The target was a Rieske domain-containing protein from Ktedonobacterales, possibly a single domain of a longer chain. Its site was a set of strands and adjoining loops offering aromatic, polar and charged side chains. All structures and binding outcomes here were computed by a predictive model, and none was measured in a laboratory.

Target sequence: MQYHVCHESDIPRGERRSYTVKNIPITLIHSEHGEFYAIYSICPHQRGPLGEGTLTGLTEANQPGDEFGYSRAGEIIRCPWHSFAFDVTTGSCLTAPDKYRVRTYQVKVDKQEVFLEI

Starting binder, an 85-residue minibinder: DPYGSKEAMRKAAAVVARALAGHRLLIFVDPDPRDPSILKVDAIDREDFRTRTYRIPIRDVLEYGRDGDPRKLRELRDEMRRALQ

Modelled complex:
């Protein structure tokens, strides 16, 4: 089922906004690259307010031999309670990938209006 | 402020990533919410999930990273490792 949420200009690039859609707390993220992503707003760790988290990027030199850099700005969200980091495009937890995952929702943009598939 | 821009922050993040290459901690780098010209470096232990935070002016990070001098990068690394204990 497709639900209208907002106009794309309601969320500038690099920002996120929380909504309740079909009684589900969902956070929309407008990435620096112009894509929209949607995640469940509640952190799976201890139910912290993930939707109020800091949007950040990925430091690429976290592993031996990695190329140095900063990438994926606005595609990582960090829970404000315990700093668990989630990839908004996949729902995977970068901090504890074997323990936690957050639900994602398909986002469609039609004529600058943003819709969620639930 | 040129040190409060997204570009300056991204450049500083790359310098920090270079300085901490090989570190087993998960590192996140963001502007300080109270002063975007200050870089907030969070190091997260993947085993116990403790977070340690280090703050440094973006201007100073970019100075450490000028010309890719490995001696300056070692100085930054050593300072951050002490602060992130």
């Amino acid at each position: 089922m497709q639900y209208h949420v907002c106009h794309e200009s309601d969320i500038p690039r690099g920002e996120r906004r929380s909504y309740t859609v079909k009684n589900i707390p969902i956070t929309l993220i407008h990435s620096e690259h112009g894509e929209f992503y949607a995640i469940y707003s509640i952190c799976p760790h201890q139910r912290g307010p993930l939707g109020e988290g800091t949007l950040t990027g990925l430091t690429e030199a976290n592993q031996p031999g990695d190329e140095f850099g900063y990438s994926r700005a606005g595609e990582i969200i960090r829970c404000p309670w315990h700093s668990f980091a989630f990839d908004v495009t996949t729902g995977s937890c970068l901090t504890a990938p074997d323990k936690y995952r957050v639900r994602t929702y398909q986002v469609k943009v039609d004529k600058q209006e943003v819709f969620l598939e639930i | 402020d040129p040190y409060g821009s997204k570009e300056a922050m991204r450049k500083a993040a790359a310098v920090v990533a270079r300085a901490l290459a090989g570190h087993r901690l998960l590192i996140f780098v963001d502007p300080d919410p109270r002063d975007p010209s200050i870089l907030k470096v969070d190091a997260i232990d993947r085993e116990d999930f403790r977070t340690r935070t280090y703050r440094i002016p973006i201007r100073d990070v970019l100075e450490y990273g000028r010309d890719g001098d490995p001696r300056k990068l070692r100085e930054l690394r050593d300072e951050m490792r002490r602060a992130l204990q």

At the outset, the binder's first helix and the following loop lay against target Y70 and F68. Its first strand ran past target T56 and T59, setting F28 against target T56, R78 and A85. Binder D30 and D42 formed salt bridges with target R78, and binder F49 rested on target F84, T95 and A96. This binder served as the initial working design.

The first trial changed A to N at position 14 and A to G at position 21, which was predicted to impair binding. Binder A14, in the first helix, had only grazed target G69 and Y70, while A21 in the loop had rested on target F68. The model could not place the variant reliably, so there were no new contacts to show which substitution mattered. Neither was kept.

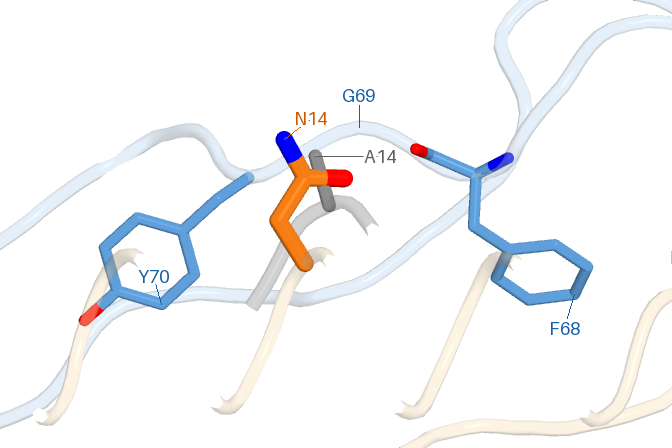
A to N at binder position 14 near target F68, G69 and Y70, with the old side chain gray, the new one orange and target residues blue. The close-ups each come from a single predicted structure, whose polar contacts are dashed; the text counts only contacts that most of the models share.

Changing I to H at position 27 and F to I at position 28 was a large predicted loss for binding. In the first strand, I27 had made a backbone hydrogen bond to target T59, and F28 had covered target T56, R78 and A85. No dependable pose emerged. A branched isoleucine may have been unable to replace the broad ring, though the histidine could also have contributed.

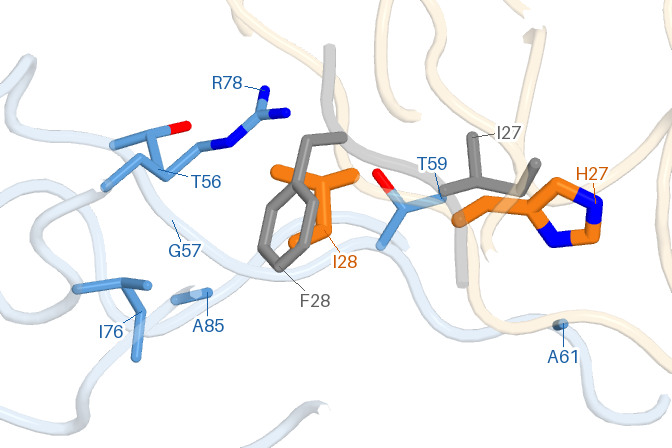
I to H at position 27 and F to I at position 28, with target T56, T59, I76, R78 and A85.

The expected effect on affinity of A to W at position 17, with V to M at position 29, was strongly detrimental. Binder A17 had sat just within reach of target T59, A61, F68 and G69, and V29 had leaned on target T59. The variant's placement was uncertain. Both side chains grew, so crowding near that threonine was a plausible cause.

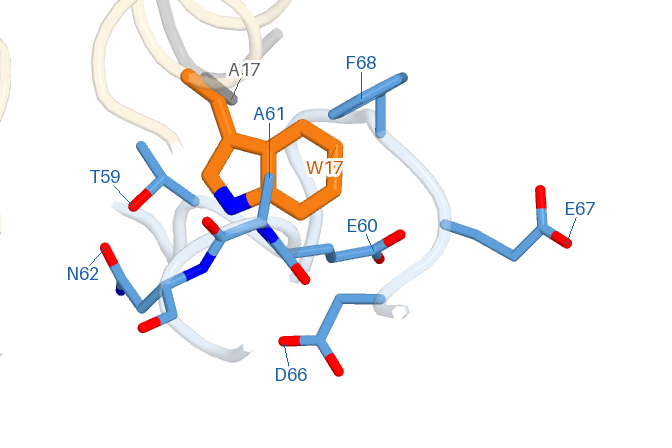
A to W at position 17, laid onto the earlier design's pose, with target T59, A61, E67 and F68.

For the binder carrying M to F at position 9 and A to N at position 14, predicted association was strongly favored over the working design. F9 pressed on target Y70 as the methionine had, now ring against ring. N14 lay against the same tyrosine and hydrogen-bonded to its backbone, where alanine had hardly reached. Elsewhere, binder A17 settled on target T59, F28 reached target I76, and V29 gained a backbone hydrogen bond to target T56.

This suggested a closer fit of both helix and strand. Since N14 had also appeared in the first trial, its value seemed to depend on the accompanying substitution. Both changes entered the working design.

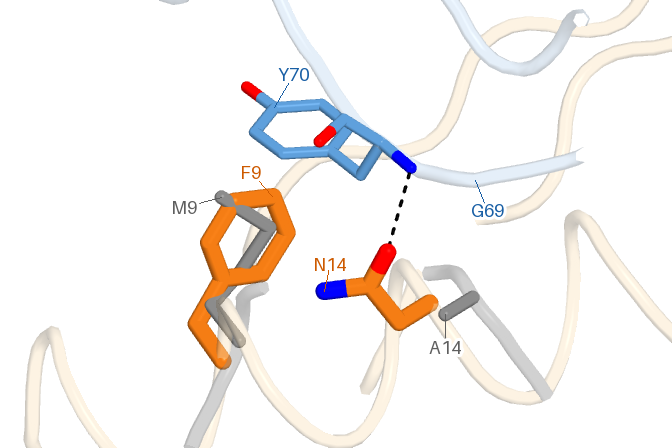
M to F at position 9 and A to N at position 14, with target G69 and Y70.

The next trial, N to S at position 14 with A to F at position 83, was expected to weaken binding. The shorter serine only brushed target E67, F68 and Y70, giving up the hydrogen bond to the tyrosine's backbone, and binder F49 lost touch with target K99. Position 83, in the third helix, had no lasting target contact in either form, making the serine the likelier cause.

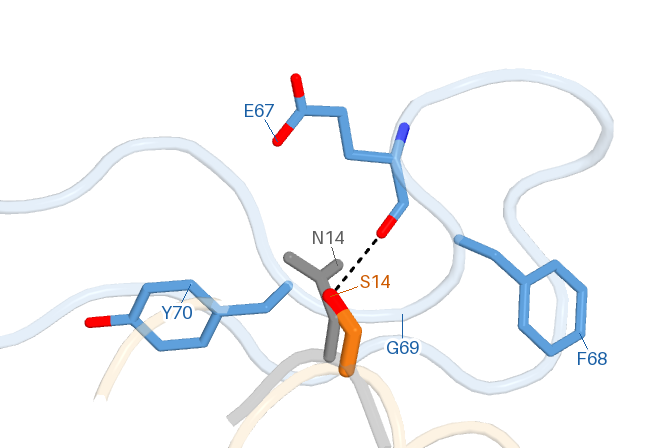
N to S at position 14, with target E67, F68, G69 and Y70.

Substituting I to L at position 27 and F to E at position 28 was a heavy loss for modelled binding, and left no trustworthy pose. Leucine could in principle have kept the backbone bond to target T59. Glutamate was more suspect: despite the nearby positive charge of target R78, it put a carboxylate where a ring had covered nonpolar target I76 and A85.

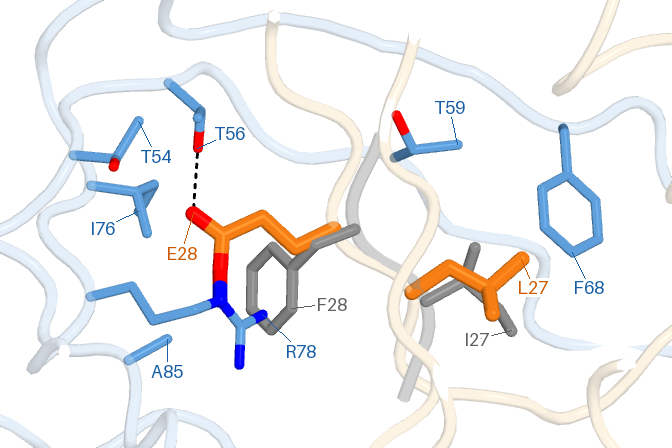
I to L at position 27 and F to E at position 28, with target T56, T59, I76, R78 and A85.

The predicted effect of R to P at position 18 and F to L at position 49 was sharply detrimental to affinity. Proline gave up the salt bridge to target E67 and, lacking an amide hydrogen, may have distorted the helix. Binder R10, N14 and A17 also lost contacts. In the third strand, L49 reached only target F84, whereas phenylalanine had also spanned target T95, A96 and K99.

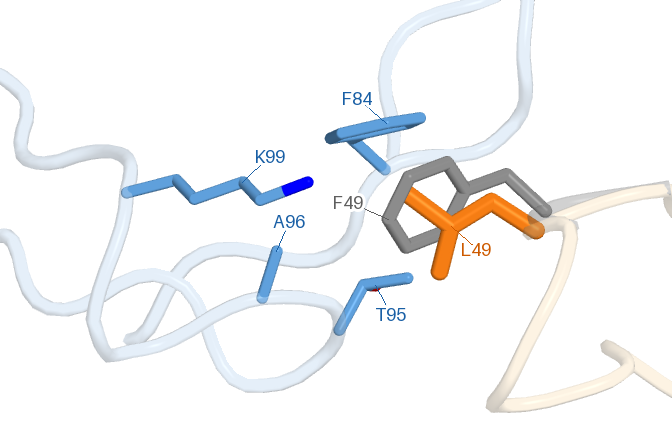
F to L at position 49, with target F84, T95, A96 and K99.

With R to K at position 18 and A to G at position 43, association was predicted to be favored over the working design. Lysine preserved both the packing and the salt bridge with target E67. Position 43, in the second strand, stayed clear of the target. Binder N14 and L26 actually lost packing against target Y70 and T95, respectively, so the contacts did not explain the gain. Both substitutions were carried forward.

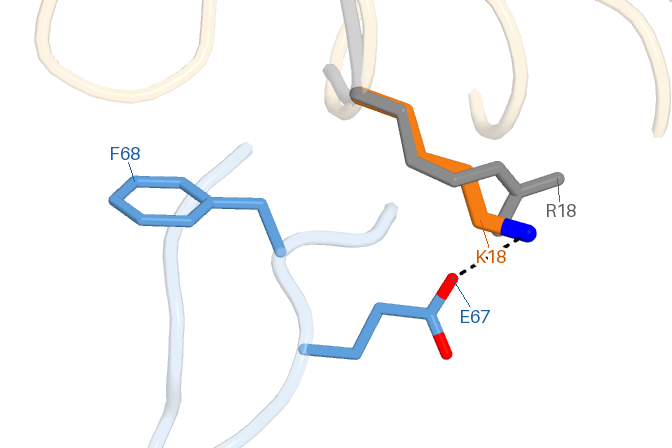
R to K at position 18, with target E67 and F68.

Changing A to L at position 21 and F to H at position 28 was predicted to impair binding severely. Binder A21 had touched target F68, and F28 had spanned target T56, I76, R78 and A85; the variant could not be positioned with confidence. Histidine kept a ring, but a smaller, more polar one. Every replacement of F28 had now unsettled the pose, pointing to a need for its hydrophobic face, although each came with a second substitution.

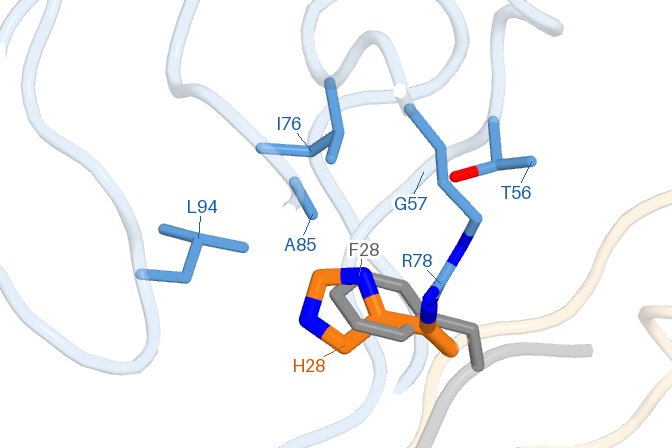
F to H at position 28, with target T56, I76, R78, A85 and L94.

The pairing of K to Q at position 18 and F to Y at position 49 was binding-neutral in the prediction. Uncharged glutamine lost the salt bridge to target E67 and merely skimmed target F68. Tyrosine retained the ring's contacts with target F84, T95 and A96 and added a hydrogen bond to target K99. The effects may have cancelled, or both may have been small. The working design stayed as it was.

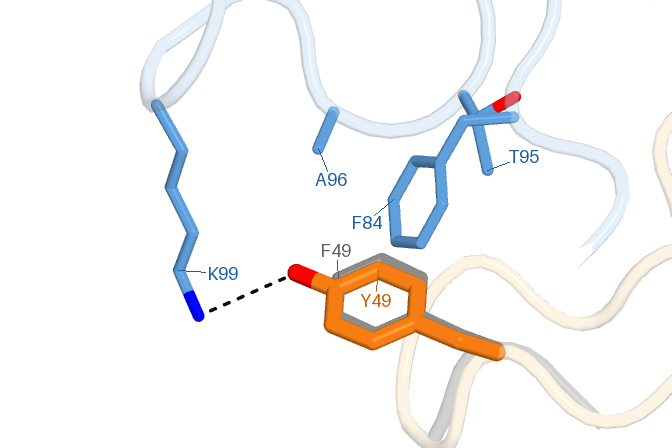
F to Y at position 49, with target F84, T95, A96 and K99.

For A to I at position 17 with L to H at position 26, the expected effect on affinity was strongly detrimental. Isoleucine touched more of the target than alanine had, adding F68 and Y70 to T59 and G69. In the first strand, H26 met target T95 where leucine had met target L94. Binder F28 gained contact with that threonine, while F49 lost it. The extra bulk may have shifted the helix, or the leucine pairing may have been missed; either way, added contacts did not mean a better fit.

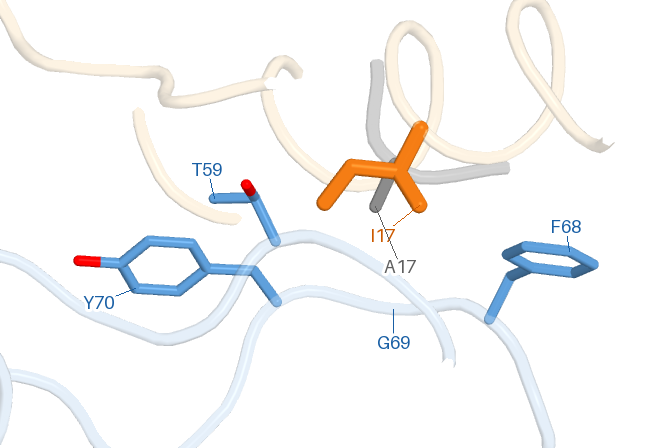
A to I at position 17, with target T59, F68, G69 and Y70.

For the binder carrying R to Y at position 10 and A to G at position 21, modelled association was favored over the working design. Arginine had been only marginally in touch with target E32, whereas tyrosine lay against target Y70 and A73, extending the aromatic cluster beside binder F9. G21 largely withdrew from target F68. Binder R46 gained contact with target T95, and V29 left target T59. The new ring was the more plausible source of the gain, but was not tested alone. Both substitutions joined the working design.

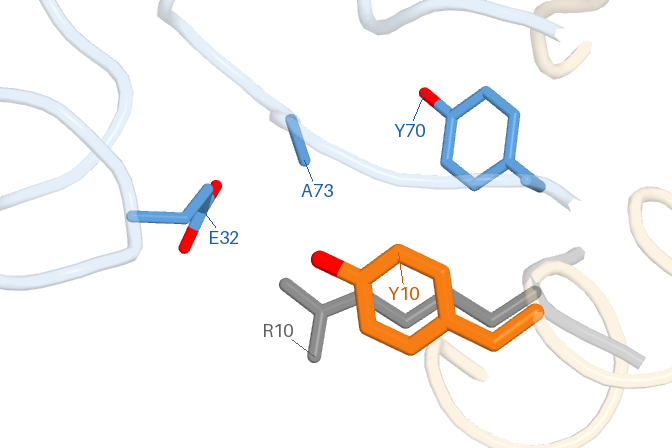
R to Y at position 10, with target E32, Y70 and A73.

Reverting Y to R at position 10 and N to A at position 14 was predicted to weaken binding. R10 formed a salt bridge with target E32 and still touched target Y70, but no longer A73. Alanine lost the hydrogen bond to the target Y70 backbone, and binder R46 left target T95. The salt bridge apparently could not repay the combined loss.

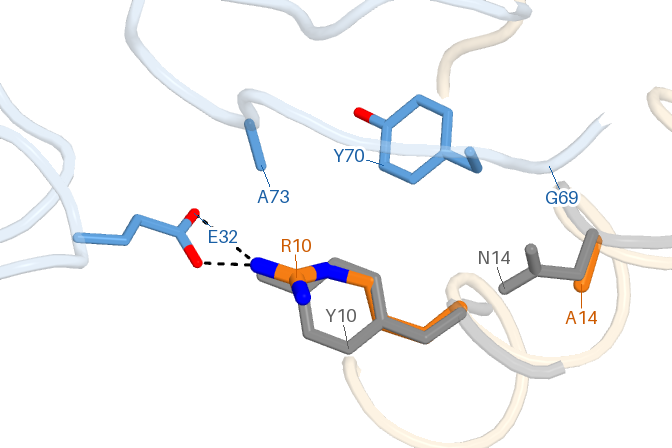
Y to R at position 10 and N to A at position 14, with target E32, G69, Y70 and A73.

Changing F to L at position 9 and R to H at position 46 was predicted to be roughly binding-neutral. Leucine fell away from target Y70, while H46, in a loop, stayed on target T95 and added a hydrogen bond to its backbone. Binder K6 and Y10 gained hydrogen bonds to the target R13 backbone and target E32, respectively, but binder I27 and V29 lost their backbone bonds. This looked like an even trade, and it was not adopted.

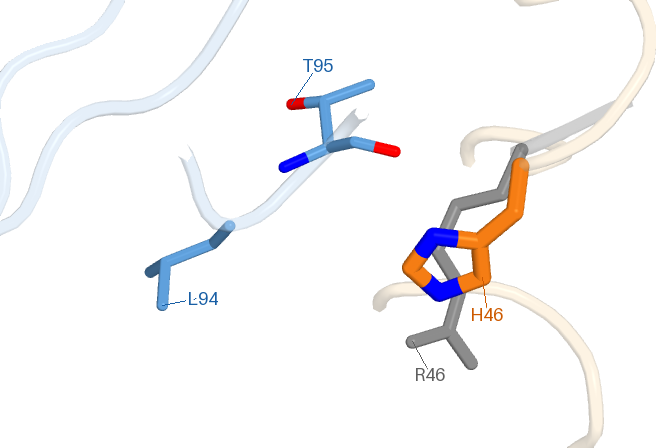
R to H at position 46, with target L94 and T95.

The computed effect on affinity of I to R at position 27 and F to S at position 49 was detrimental. R27 still hydrogen-bonded to target T59, but the small, polar serine held none of the ring's contacts with target F84, T95 and A96. Binder F28 also left target I76, and D30 lost its salt bridge to target R78. Uncovering the patch beneath position 49 seemed the more direct explanation.

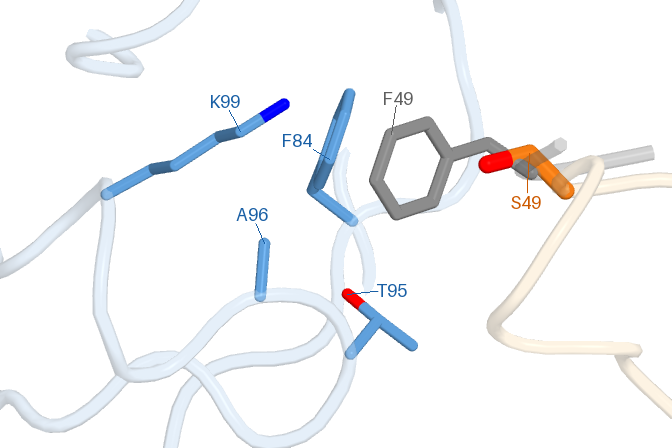
F to S at position 49, with target F84, T95, A96 and K99.

With K to Y at position 18 and F to V at position 49, predicted association was disfavored relative to the working design. Y18 lay against target E67 without a salt bridge, and V49 reached only target F84. Binder L26 and I44 picked up target T95, while F28 lost target I76. Losing the charge at position 18 had been tolerated alongside Y49, which pointed toward the missing ring.

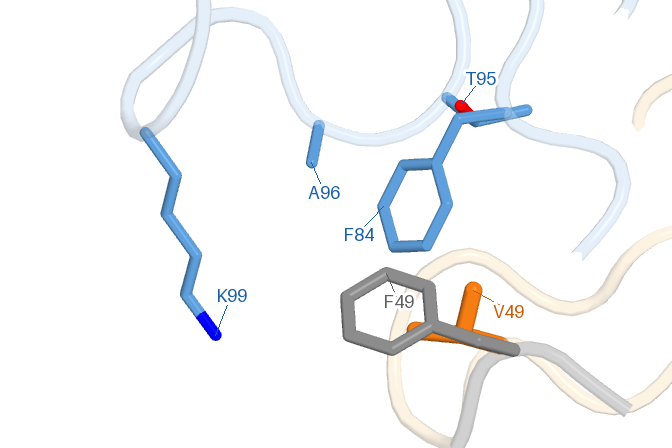
F to V at position 49, with target F84, T95, A96 and K99.

Substituting D to H at position 30 and D to N at position 42 was expected to impair binding greatly. These aspartates, on the first and second strands, had both formed salt bridges with target R78, and D30 had also hydrogen-bonded to target T56. H30 only rested on target T54, while N42 kept packing and a neutral hydrogen bond with the arginine. Binder R46 left target T95. Target R78 seemed to need a negative partner, though the aspartates' individual roles were not separated.

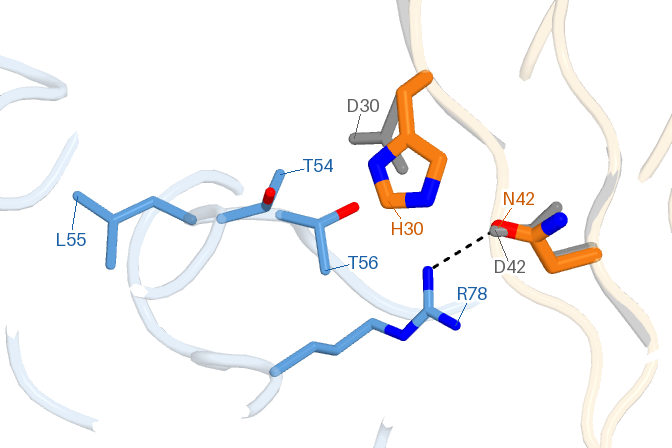
D to H at position 30 and D to N at position 42, with target T54, L55, T56 and R78.

The combination of G to M at position 21 and F to L at position 49 was an expected loss for binding. Methionine restored packing on target F68, and binder V29 regained target T59, but leucine again touched only target F84. Binder K18 and R46 also lost packing against target E67 and T95, respectively. The loss was milder than when L49 came with P18, suggesting that proline had carried a cost of its own.

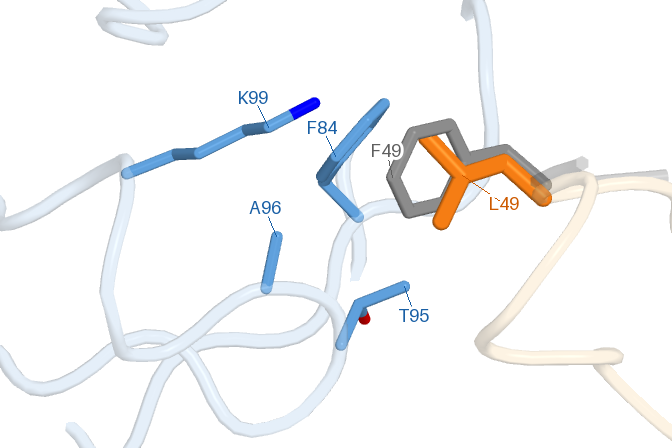
F to L at position 49, with target F84, T95, A96 and K99.

For A to Y at position 13 with G to Y at position 21, the predicted effect on affinity was severely detrimental. Where alanine had touched target Y70, Y13 spread across target T59, G69 and Y70 and hydrogen-bonded to the G69 backbone. Y21 met target G65 in place of F68. Meanwhile, binder Y10 left target A73, N14 lost its hydrogen bond, A17 left target T59, and binder K40 came close to the like-charged target R78. The bulky rings may have pushed the helix out of position.

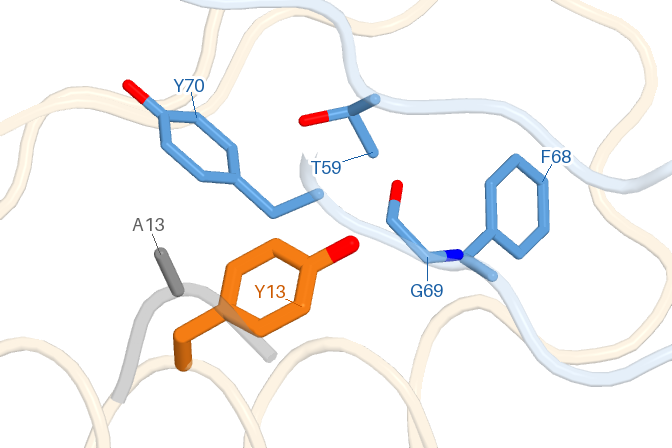
A to Y at position 13, with target T59, F68, G69 and Y70.

The best design overall came from the twelfth trial. It carried F9, Y10, N14, K18, G21 and G43, and was predicted to bind far better than the starting binder, with a confidently modelled interface.

Final sequence: DPYGSKEAFYKAANVVAKALGGHRLLIFVDPDPRDPSILKVDGIDREDFRTRTYRIPIRDVLEYGRDGDPRKLRELRDEMRRALQ

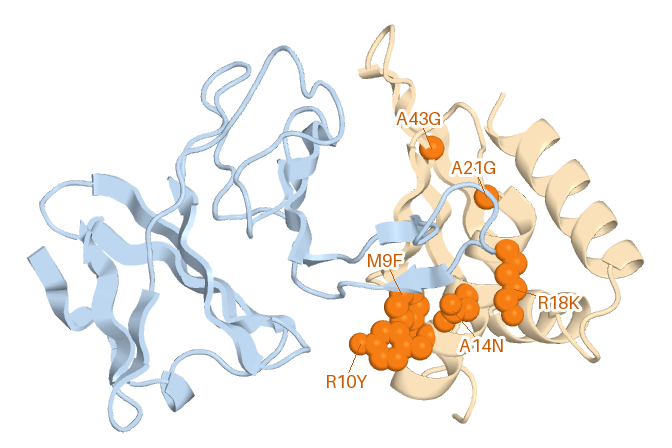
The whole final complex, with the target pale blue, the binder pale orange and side chains that differ from the start as orange spheres.

Because substitutions always came in pairs, the preferences at individual positions remained inferences. Along the binder's first helix, the predictions favored aromatic rings at positions 9 and 10 against target Y70, and asparagine at 14 to reach that residue's backbone. They favored alanine at 13 and 17, where every variant with a larger side chain fared much worse. Lysine at 18 suited target E67, although its charge, like the ring at 9, could be given up when contacts were gained elsewhere.

On the binder's strands, the predictions favored phenylalanine at 28 over target T56, I76, R78 and A85, flanked by backbone hydrogen bonds from positions 27 and 29. They also favored aspartates at 30 and 42 facing target R78, and phenylalanine or tyrosine at 49 across target F84, T95 and A96. They weighed against proline or added bulk on the helix's close-fitting face, smaller or nonaromatic side chains at 28 and 49, and removing the negative charge around target R78.